The target was an SMI1/KNR4 family protein from Bacteroidaceae.

Target sequence: MNATNFVKTFIEITPTKKDYQEKAPDLDSIIDILVNNHKIGKKNVHTDVPEKDAILDLIFNYDVSSLEIQNFKFNKEDDVTENDNFIFVGWEEAFPFAISKQTGEIVETDWGTPDYIVNYLAKDQESFLEALIELEKLDQKRLFDSITDEEEDEVAKKIQSIIGGEKYQLYQ

Starting minibinder sequence: GFSRFEREERARLAVALAELEEMPSTPERDFLVELSRAFLASDEPNDARARVFLVGVERLVYG

Modelled complex:
């Protein structure tokens, strides 16, 4: 999934404030937190990024400062850092996640030892974004519909296939 | 019965509620304590409203 398709799909599946208010009309301030953590903005400028570099394209060409999916947050353009091995593009809670320059894999590292890989998230940038869309869909189902253990297991298997198999762990 | 996710969600709420009960009283805190206690005492399935206030409780407790 490239950045353009990720943004279009995210906007299409993201509930509006009115969708939340219909279910919880007395909880507006909490609804504002949910809405404010599910936004992707536009930028007035364009940075030429290869289409395969979907995470970098997203960060450089869209405003991701208000985007959070299951504790995954992207760095803003100005907060992207790199070393010889990795481009650090975001955080899952306290763990930075990065693009491996050698393999193109998406990994989590130890913030105190930034070359030490603690987890493999996805085989490439496009697979990472596709998996995040499936997580967002799952979160919306949890909020608005009943979800069975079998349905949750099916989503986990789908994500496992998207990210590249048993080496990778993005959704537990 | 409850799904694995619903059981996990209720367990998360119970932990966060214990922390929230130790916090100083405010109108928002007191409201969420009342909602959380009533929800955990019920056998009703988790609904969208319950999931919204769980987010609120966790934000007050954990930031």
């Amino acid at each position: 999934m490239n950045a353009t398709n990720f943004v279009k799909t995210f906007i299409e599946i993201t509930p509006t404030k009115k969708d939340y208010q219909e279910k919880a009309p007395d909880l507006d301030s909490i609804i504002d937190i949910l809405v404010n953590n599910h936004k992707i903005g536009k930028k007035n400028v364009h940075t030429d990024v290869p289409e395969k570099d979907a995470i970098l394209d997203l960060i450089f060409n869209y405003d991701v400062s208000s985007l959070e999916i299951q504790n995954f947050k992207f760095n803003k353009e100005d907060d992207v850092t790199e070393n010889d091995n990795f481009i650090f593009v975001g955080w899952e809670e306290a763990f930075p996640f990065a693009i491996s320059k050698q393999t193109g894999e998406i990994v989590e590292t130890d913030w105190g030892t930034p070359d030490y890989i603690v987890n493999y998230l996805a085989k490439d940038q496009e697979s990472f974004l596709e998996a995040l869309i499936e997580l967002e869909k799952l979160d919306q189902k949890r909020l608005f519909d009943s979800i069975t253990d079998e349905e949750e297991d099916e989503v986990a298997k789908k994500i496992q296939s998207i990210i590249g198999g048993e080496k990778y762990q993005l959704y537990q | 019965g409850f799904s694995r996710f619903e059981r996990e969600e209720r367990a998360r709420l119970a932990v966060a509620l214990a922390e929230l009960e130790e916090m100083p009283s405010t109108p928002e805190r007191d409201f969420l304590v009342e909602l959380s206690r009533a929800f955990l005492a019920s056998d009703e399935p988790n609904d969208a409203r319950a999931r919204v206030f769980l987010v609120g409780v966790e934000r007050l407790v954990y930031g």

All structures and effects on binding described here were computational predictions, not measurements.

The first design changed binder arginine 49 to leucine and glycine 56 to tryptophan. Arg49 had rested against target Ala24 and formed a salt bridge with Asp26, while Gly56 had only grazed target Ile30. In summary, the pair was a large predicted setback. No reliable binding pose emerged, and either the lost salt bridge or the added bulk could have been responsible.

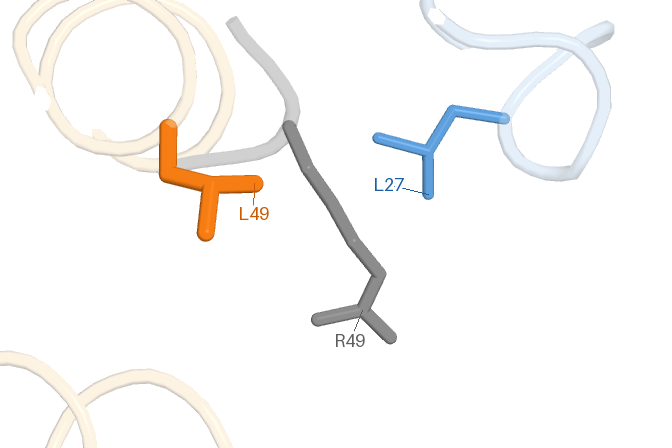
Arginine 49 to leucine near target Leu27, with the old binder overlaid on the new pose, the old side chain gray, the new one orange and target residues blue. Here and below, any dashes link polar atoms that lie close in one sampled model; the text follows the consensus of the predictions, so the two can differ.

The second design changed phenylalanine 5 to tyrosine and arginine 49 to aspartate. Binder Phe5 had lain against target Arg142, and Arg49 had paired with target Asp26. These mutations were expected to lower affinity sharply. The binder could not be placed with confidence. Repulsion between the new aspartate and target Asp26 was plausible, although the tyrosine may also have contributed.

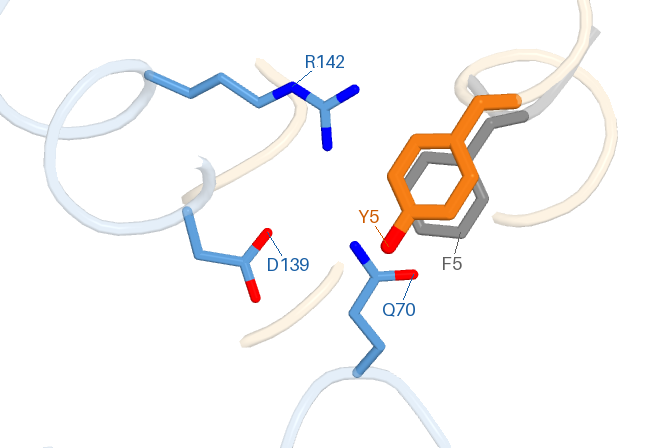
Phenylalanine 5 to tyrosine, overlaid on the new pose, with target Gln70, Asp139 and Arg142.

In the binder's third helix, arginine 51 to isoleucine was combined with arginine 59 to valine. Arg51 had contacted target Arg142 and Leu143, hydrogen bonding to the Arg142 backbone, and Arg59 had touched target Ile33. The prediction was that the pair weakened binding. The pose was uncertain, but these short branched side chains probably lacked arginine's reach, and isoleucine could not supply its side-chain hydrogen bond.

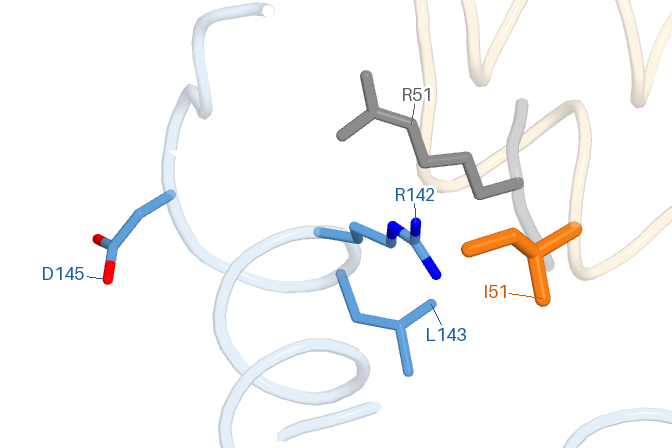
Arginine 51 to isoleucine, with target Arg142, Leu143 and Asp145.

Valine 52 to tryptophan altered a binder residue seated among target Ala24, Leu27, Ile30 and Ile31. Placed in the running best, still the starting design, it shifted predicted binding very unfavorably. No dependable pose was found, possibly because the indole ring was too large for this hydrophobic patch.

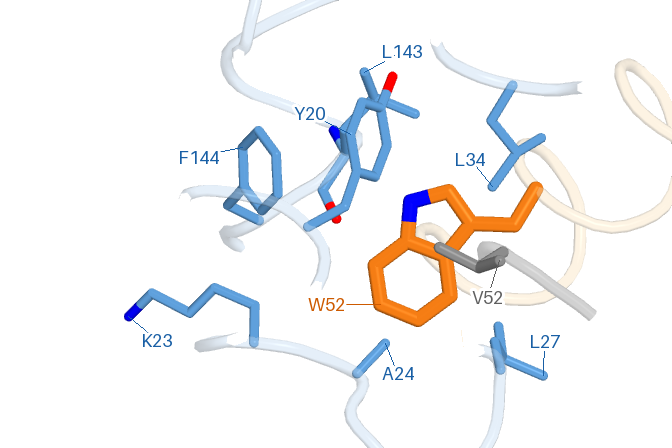
Valine 52 to tryptophan, with target residues including Tyr20, Ala24, Leu27 and Leu34.

Valine 52 to tyrosine replaced the same binder residue, beside target Leu27, Ile30 and Ile31. Against the target, it made for a much worse predicted binder. The pose again remained unresolved. Together with tryptophan, this suggested that the site accommodated large, rigid rings poorly.

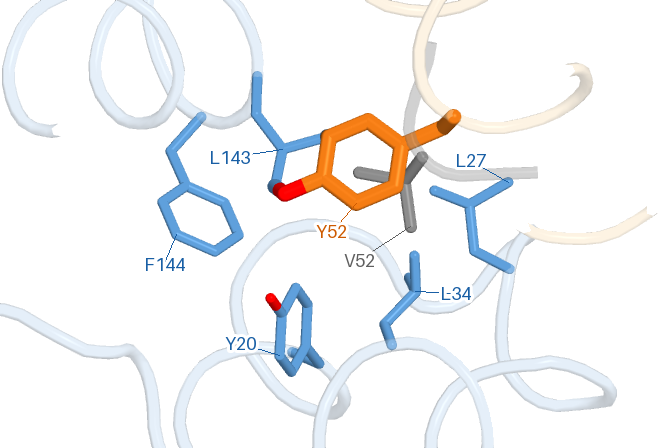
Valine 52 to tyrosine, overlaid on the new pose, with target residues including Tyr20, Leu27 and Leu34.

The next design changed arginine 4 to lysine and leucine 32 to tyrosine. Arg4, in the binder's first helix, had hydrogen bonded to target Asp149 and formed salt bridges with it and Asp153. Leu32, in the second helix, had brushed target Ile30. When the pair was modeled, the complex was strongly destabilized. No trustworthy pose remained. Since lysine kept the charge, the cause may have been the missing guanidinium group or the bulkier tyrosine.

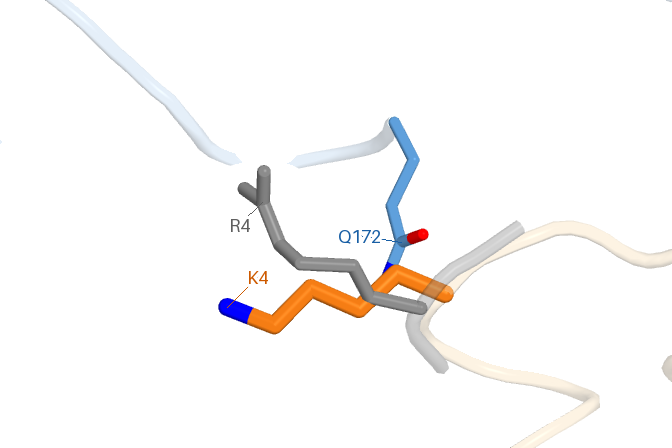
Arginine 4 to lysine, overlaid on the new pose, with target Gln172.

Alanine 48 to valine enlarged a residue in the binder's third helix that had touched only target Lys23. The predicted result was a large improvement, and this design became the running best. Val48 kept that contact and reached target Tyr20, Leu143 and Phe144, probably filling a hydrophobic hollow. Nearby, binder Asn46 gained a hydrogen bond to the target Lys23 backbone, and Arg51 a salt bridge with target Asp139, although Arg4 lost its backbone hydrogen bond to target Asp149.

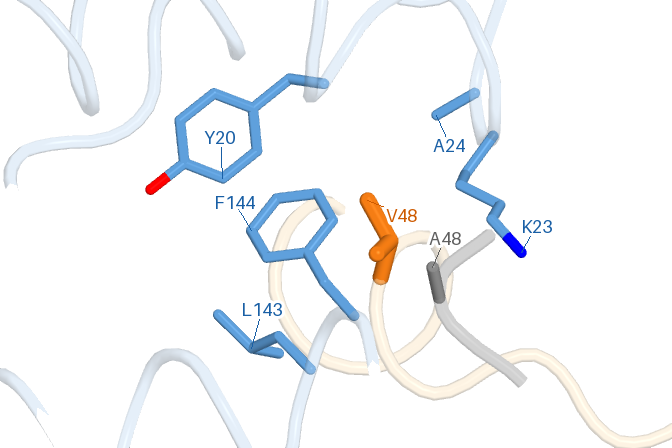
Alanine 48 to valine, with target Tyr20, Lys23, Ala24, Leu143 and Phe144.

With Val48 carried forward, phenylalanine 53 to lysine replaced a binder ring that had leaned on target Leu27. The mutation was expected to lower affinity greatly. It yielded no reliable pose, and a charged side chain was presumably a poor partner for the nonpolar leucine.

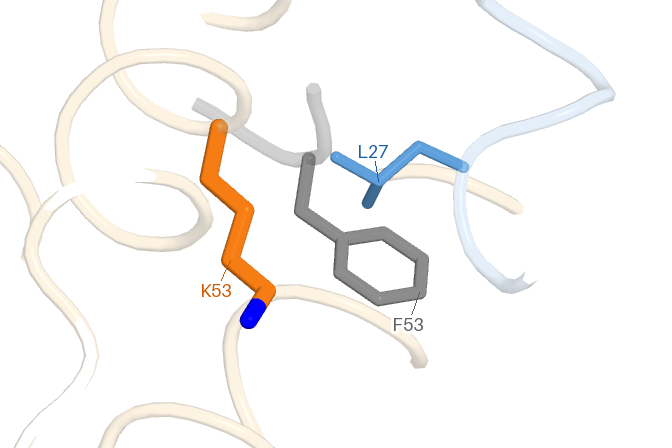
Phenylalanine 53 to lysine, with target Leu27.

Arginine 4 to alanine was paired with leucine 32 to alanine. In the running best, Arg4 had formed salt bridges with target Asp149 and Glu152, and Leu32 had contacted target Ile30. The calculation suggested much weaker binding. Neither alanine held a steady contact, and the binder shifted, separating its Phe5 from target Leu143. Either truncation may have removed support for the original pose.

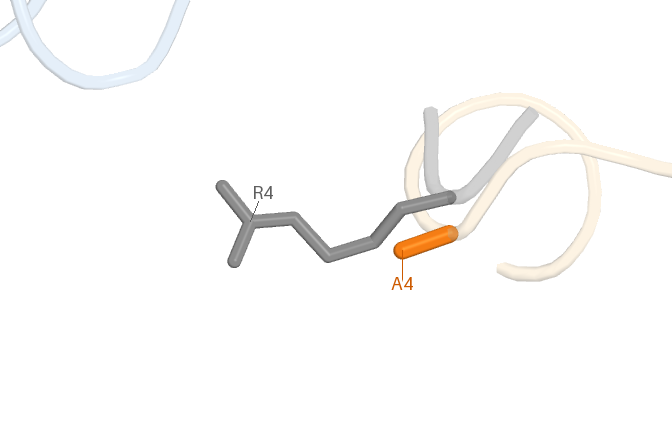
Arginine 4 to alanine, overlaid on the new pose, with no target residue close enough to draw.

Arginine 49 to aspartate was then made alone, at the binder position that had touched target Ala24 and paired with Asp26. In the running best, it moved predicted binding far in the unfavorable direction. Although no confident complex was obtained, the mutation by itself was enough for the loss, consistent with replacing attraction to target Asp26 with repulsion.

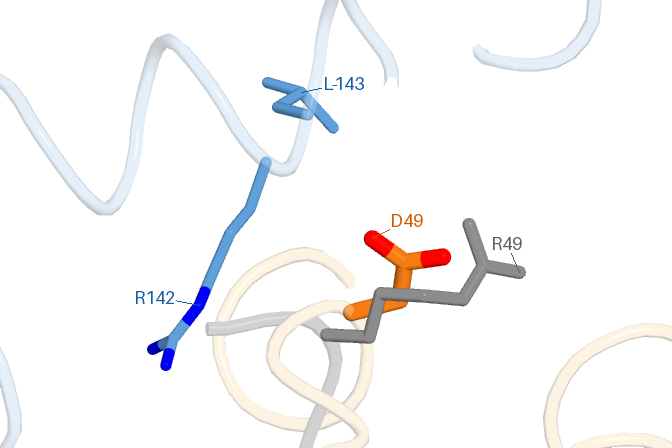
Arginine 49 to aspartate, overlaid on the new pose, with target Arg142 and Leu143.

Another design combined phenylalanine 5 to lysine with glycine 56 to tryptophan. Binder Phe5 had lain against target Arg142 and Leu143, while Gly56 had scarcely reached target Ile30. The pair made for a far worse predicted binder. Its placement was uncertain. Lysine may have been repelled by target Arg142, or tryptophan may have crowded the interface, as was also possible in the first design.

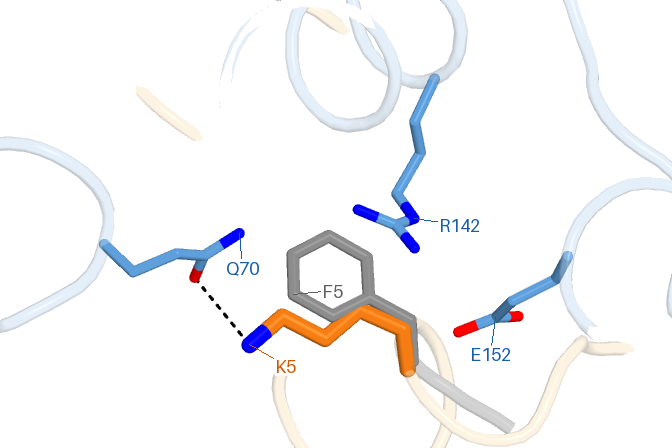
Phenylalanine 5 to lysine, overlaid on the new pose, with target Gln70, Arg142 and Glu152.

Phenylalanine 31 to leucine and phenylalanine 53 to tyrosine changed binder rings that had both contacted target Leu27. When they were modeled, the complex was destabilized. Tyr53 maintained the contact, but Leu31 only skimmed it. Binder Leu35 gained a contact with target Leu27, while Leu32 and Val52 lost theirs with target Ile30 and Ile31, respectively. Looser packing was a possible cause, attributable to neither mutation alone.

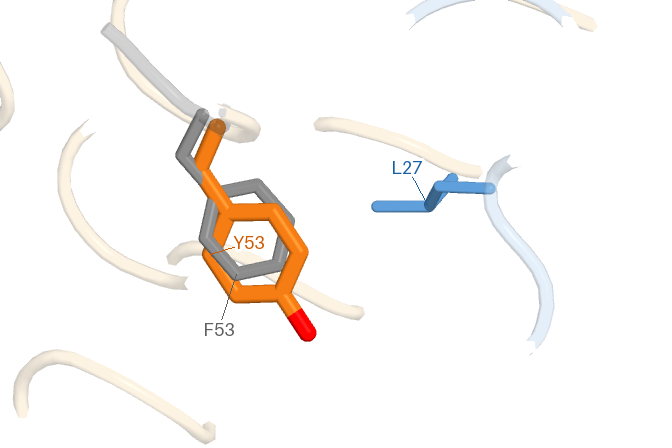
Phenylalanine 53 to tyrosine, with target Leu27.

Phenylalanine 53 to tyrosine was also combined with arginine 4 to serine. Binder Phe53 had touched target Leu27, and Arg4 had paired with target Asp149 and Glu152. Overall, this was a large predicted setback. Tyr53 again held its contact, whereas Ser4 made no lasting one. The loss exceeded that of the previous design, which pointed to the missing salt bridges without isolating them.

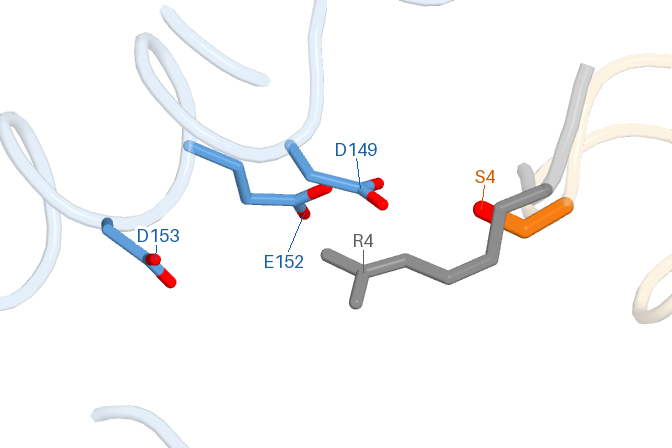
Arginine 4 to serine, with target Asp149, Glu152 and Asp153.

In the binder's second helix, leucine 32 to phenylalanine accompanied leucine 35 to lysine. Leu32 had rested on target Ile30, and Leu35 had lightly touched target Asp26 and Leu27. The mutations were expected to lower affinity. Phe32 still met target Ile30, but Lys35 found no steady partner, and binder Val52 lost contact with target Ile31 and Leu34. The changes may have disturbed the neighboring hydrophobic packing.

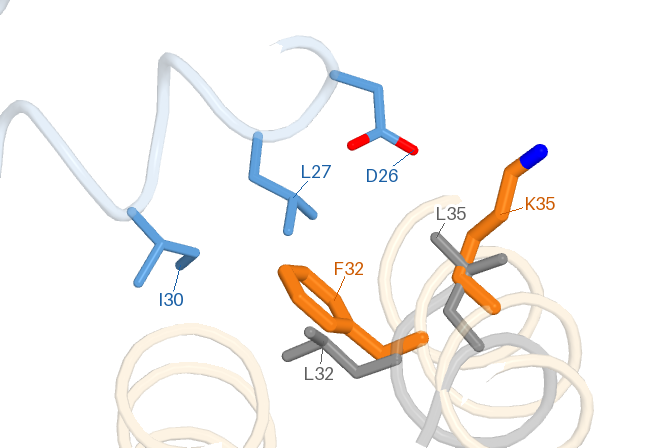
Leucine 32 to phenylalanine and leucine 35 to lysine, with target Asp26, Leu27 and Ile30.

Phenylalanine 31 to arginine and phenylalanine 53 to leucine replaced the binder rings lying against target Leu27. The prediction was that they strengthened binding, and both joined Val48 in the running best. Arg31 hydrogen bonded to the target Asp26 backbone, Leu53 preserved the contact with target Leu27, and binder Val52 regained target Ala24. Adding a polar bond while keeping the leucine covered probably helped, though the individual contributions were not separated.

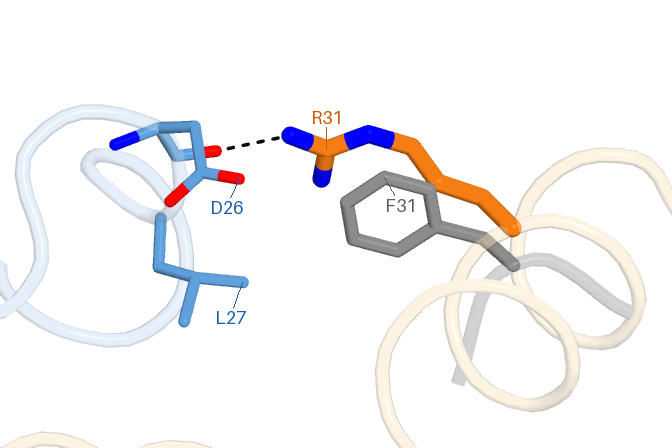
Phenylalanine 31 to arginine, with target Asp26 and Leu27.

The following design changed aspartate 47 to asparagine and valine 52 to leucine. Binder Asp47 had touched target Leu143, and Val52 had sat among target Ala24, Leu27, Ile30, Ile31 and Leu34. Placed in the running best, the pair shifted predicted binding favorably, and both were carried forward. Asn47 kept its contact and added a hydrogen bond to the target Arg142 backbone. Leu52 contacted target Leu27, Ile30 and Ile31, and binder Arg4 regained bonds to target Asp149 and Asp153. The gain may have come from the amide, which can donate a hydrogen bond, or from leucine fitting where aromatic rings apparently had not.

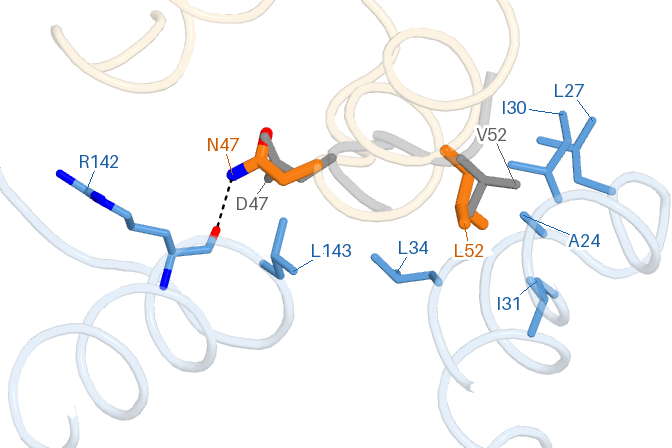
Valine 52 to leucine and aspartate 47 to asparagine, with target residues including Leu27, Ile30, Ile31, Arg142 and Leu143.

Asparagine 47 to tyrosine was paired with arginine 49 to lysine. Binder Asn47 had bonded to the target Arg142 backbone and touched Leu143, while Arg49 had engaged target Asp26 and Leu27. Against the target, the pair made for a worse predicted binder. Lys49 retained the salt bridge, and Tyr47 lay against target Arg142 and Leu143 without the hydrogen bond. That missing bond was a plausible cause, although the lysine or the rearranged contacts of binder Arg4 could also have mattered.

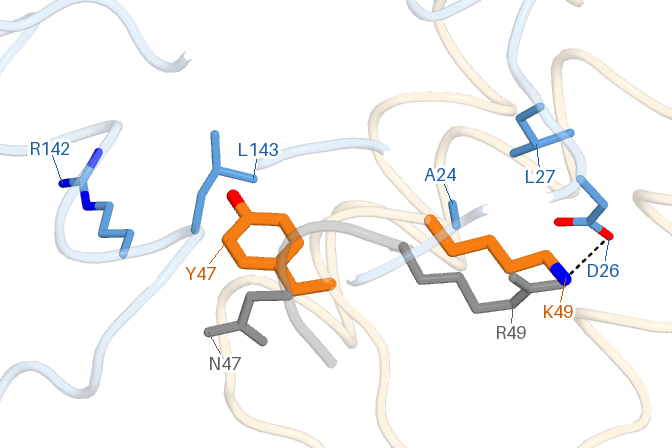
Arginine 49 to lysine and asparagine 47 to tyrosine, with target Ala24, Asp26, Leu27, Arg142 and Leu143.

Aspartate 43 to glutamate was combined with leucine 52 to isoleucine. Asp43, in a binder loop, had made no steady target contact, whereas Leu52 had met target Leu27, Ile30 and Ile31. When the pair was modeled, the complex was greatly destabilized. Glu43 remained unengaged, and Ile52 kept those contacts and added target Tyr20, so the contacts did not explain the size of the loss.

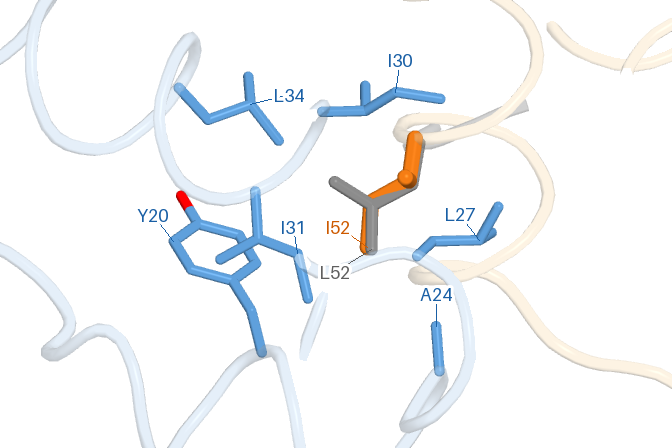
Leucine 52 to isoleucine, with target residues including Tyr20, Leu27, Ile30 and Ile31.

The best design overall carried phenylalanine 31 to arginine, aspartate 47 to asparagine, alanine 48 to valine, valine 52 to leucine and phenylalanine 53 to leucine. It was predicted to bind far better than the start, with a confidently modeled interface.

Final sequence: GFSRFEREERARLAVALAELEEMPSTPERDRLVELSRAFLASDEPNNVRARLLLVGVERLVYG

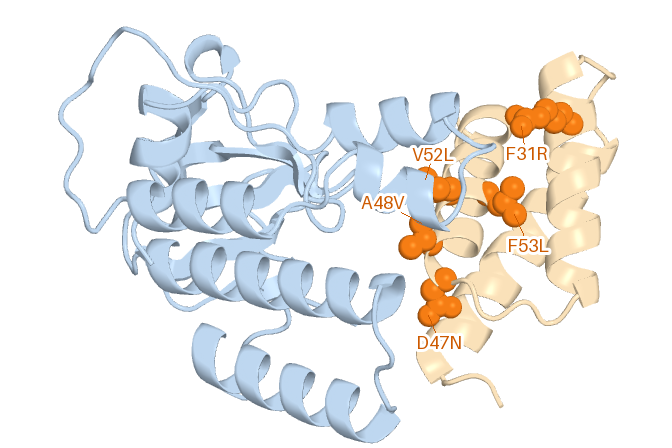
The final complex, with the target pale blue, the binder pale orange and side chains that differ from the start as orange spheres.

The predictions favored a binder whose third helix laid moderately sized aliphatic side chains on the target's hydrophobic surface. Valine at position 48, against target Tyr20, Leu143 and Phe144, gave the only gain traced to a single mutation. Leucines at 52 and 53 covered the patch around target Leu27, and binder Val55 and Arg59 extended the interface to target Ile30 and Ile33.

Around this core, the predictions favored a positive charge at binder position 49 for target Asp26, arginine at 4 for the acidic stretch around target Asp149, and arginine at 51 for target Asp139 and Leu143. The preferred design also kept Phe5 against target Arg142 and used Arg31 and Asn47 to hydrogen bond to the target backbone. Most of these preferences rested on paired mutations. The clearest things to avoid were large aromatic rings at binder position 52, aspartate at 49 and lysine at 53, while every design that replaced Arg4 or put tryptophan at 56 was also predicted to bind far worse.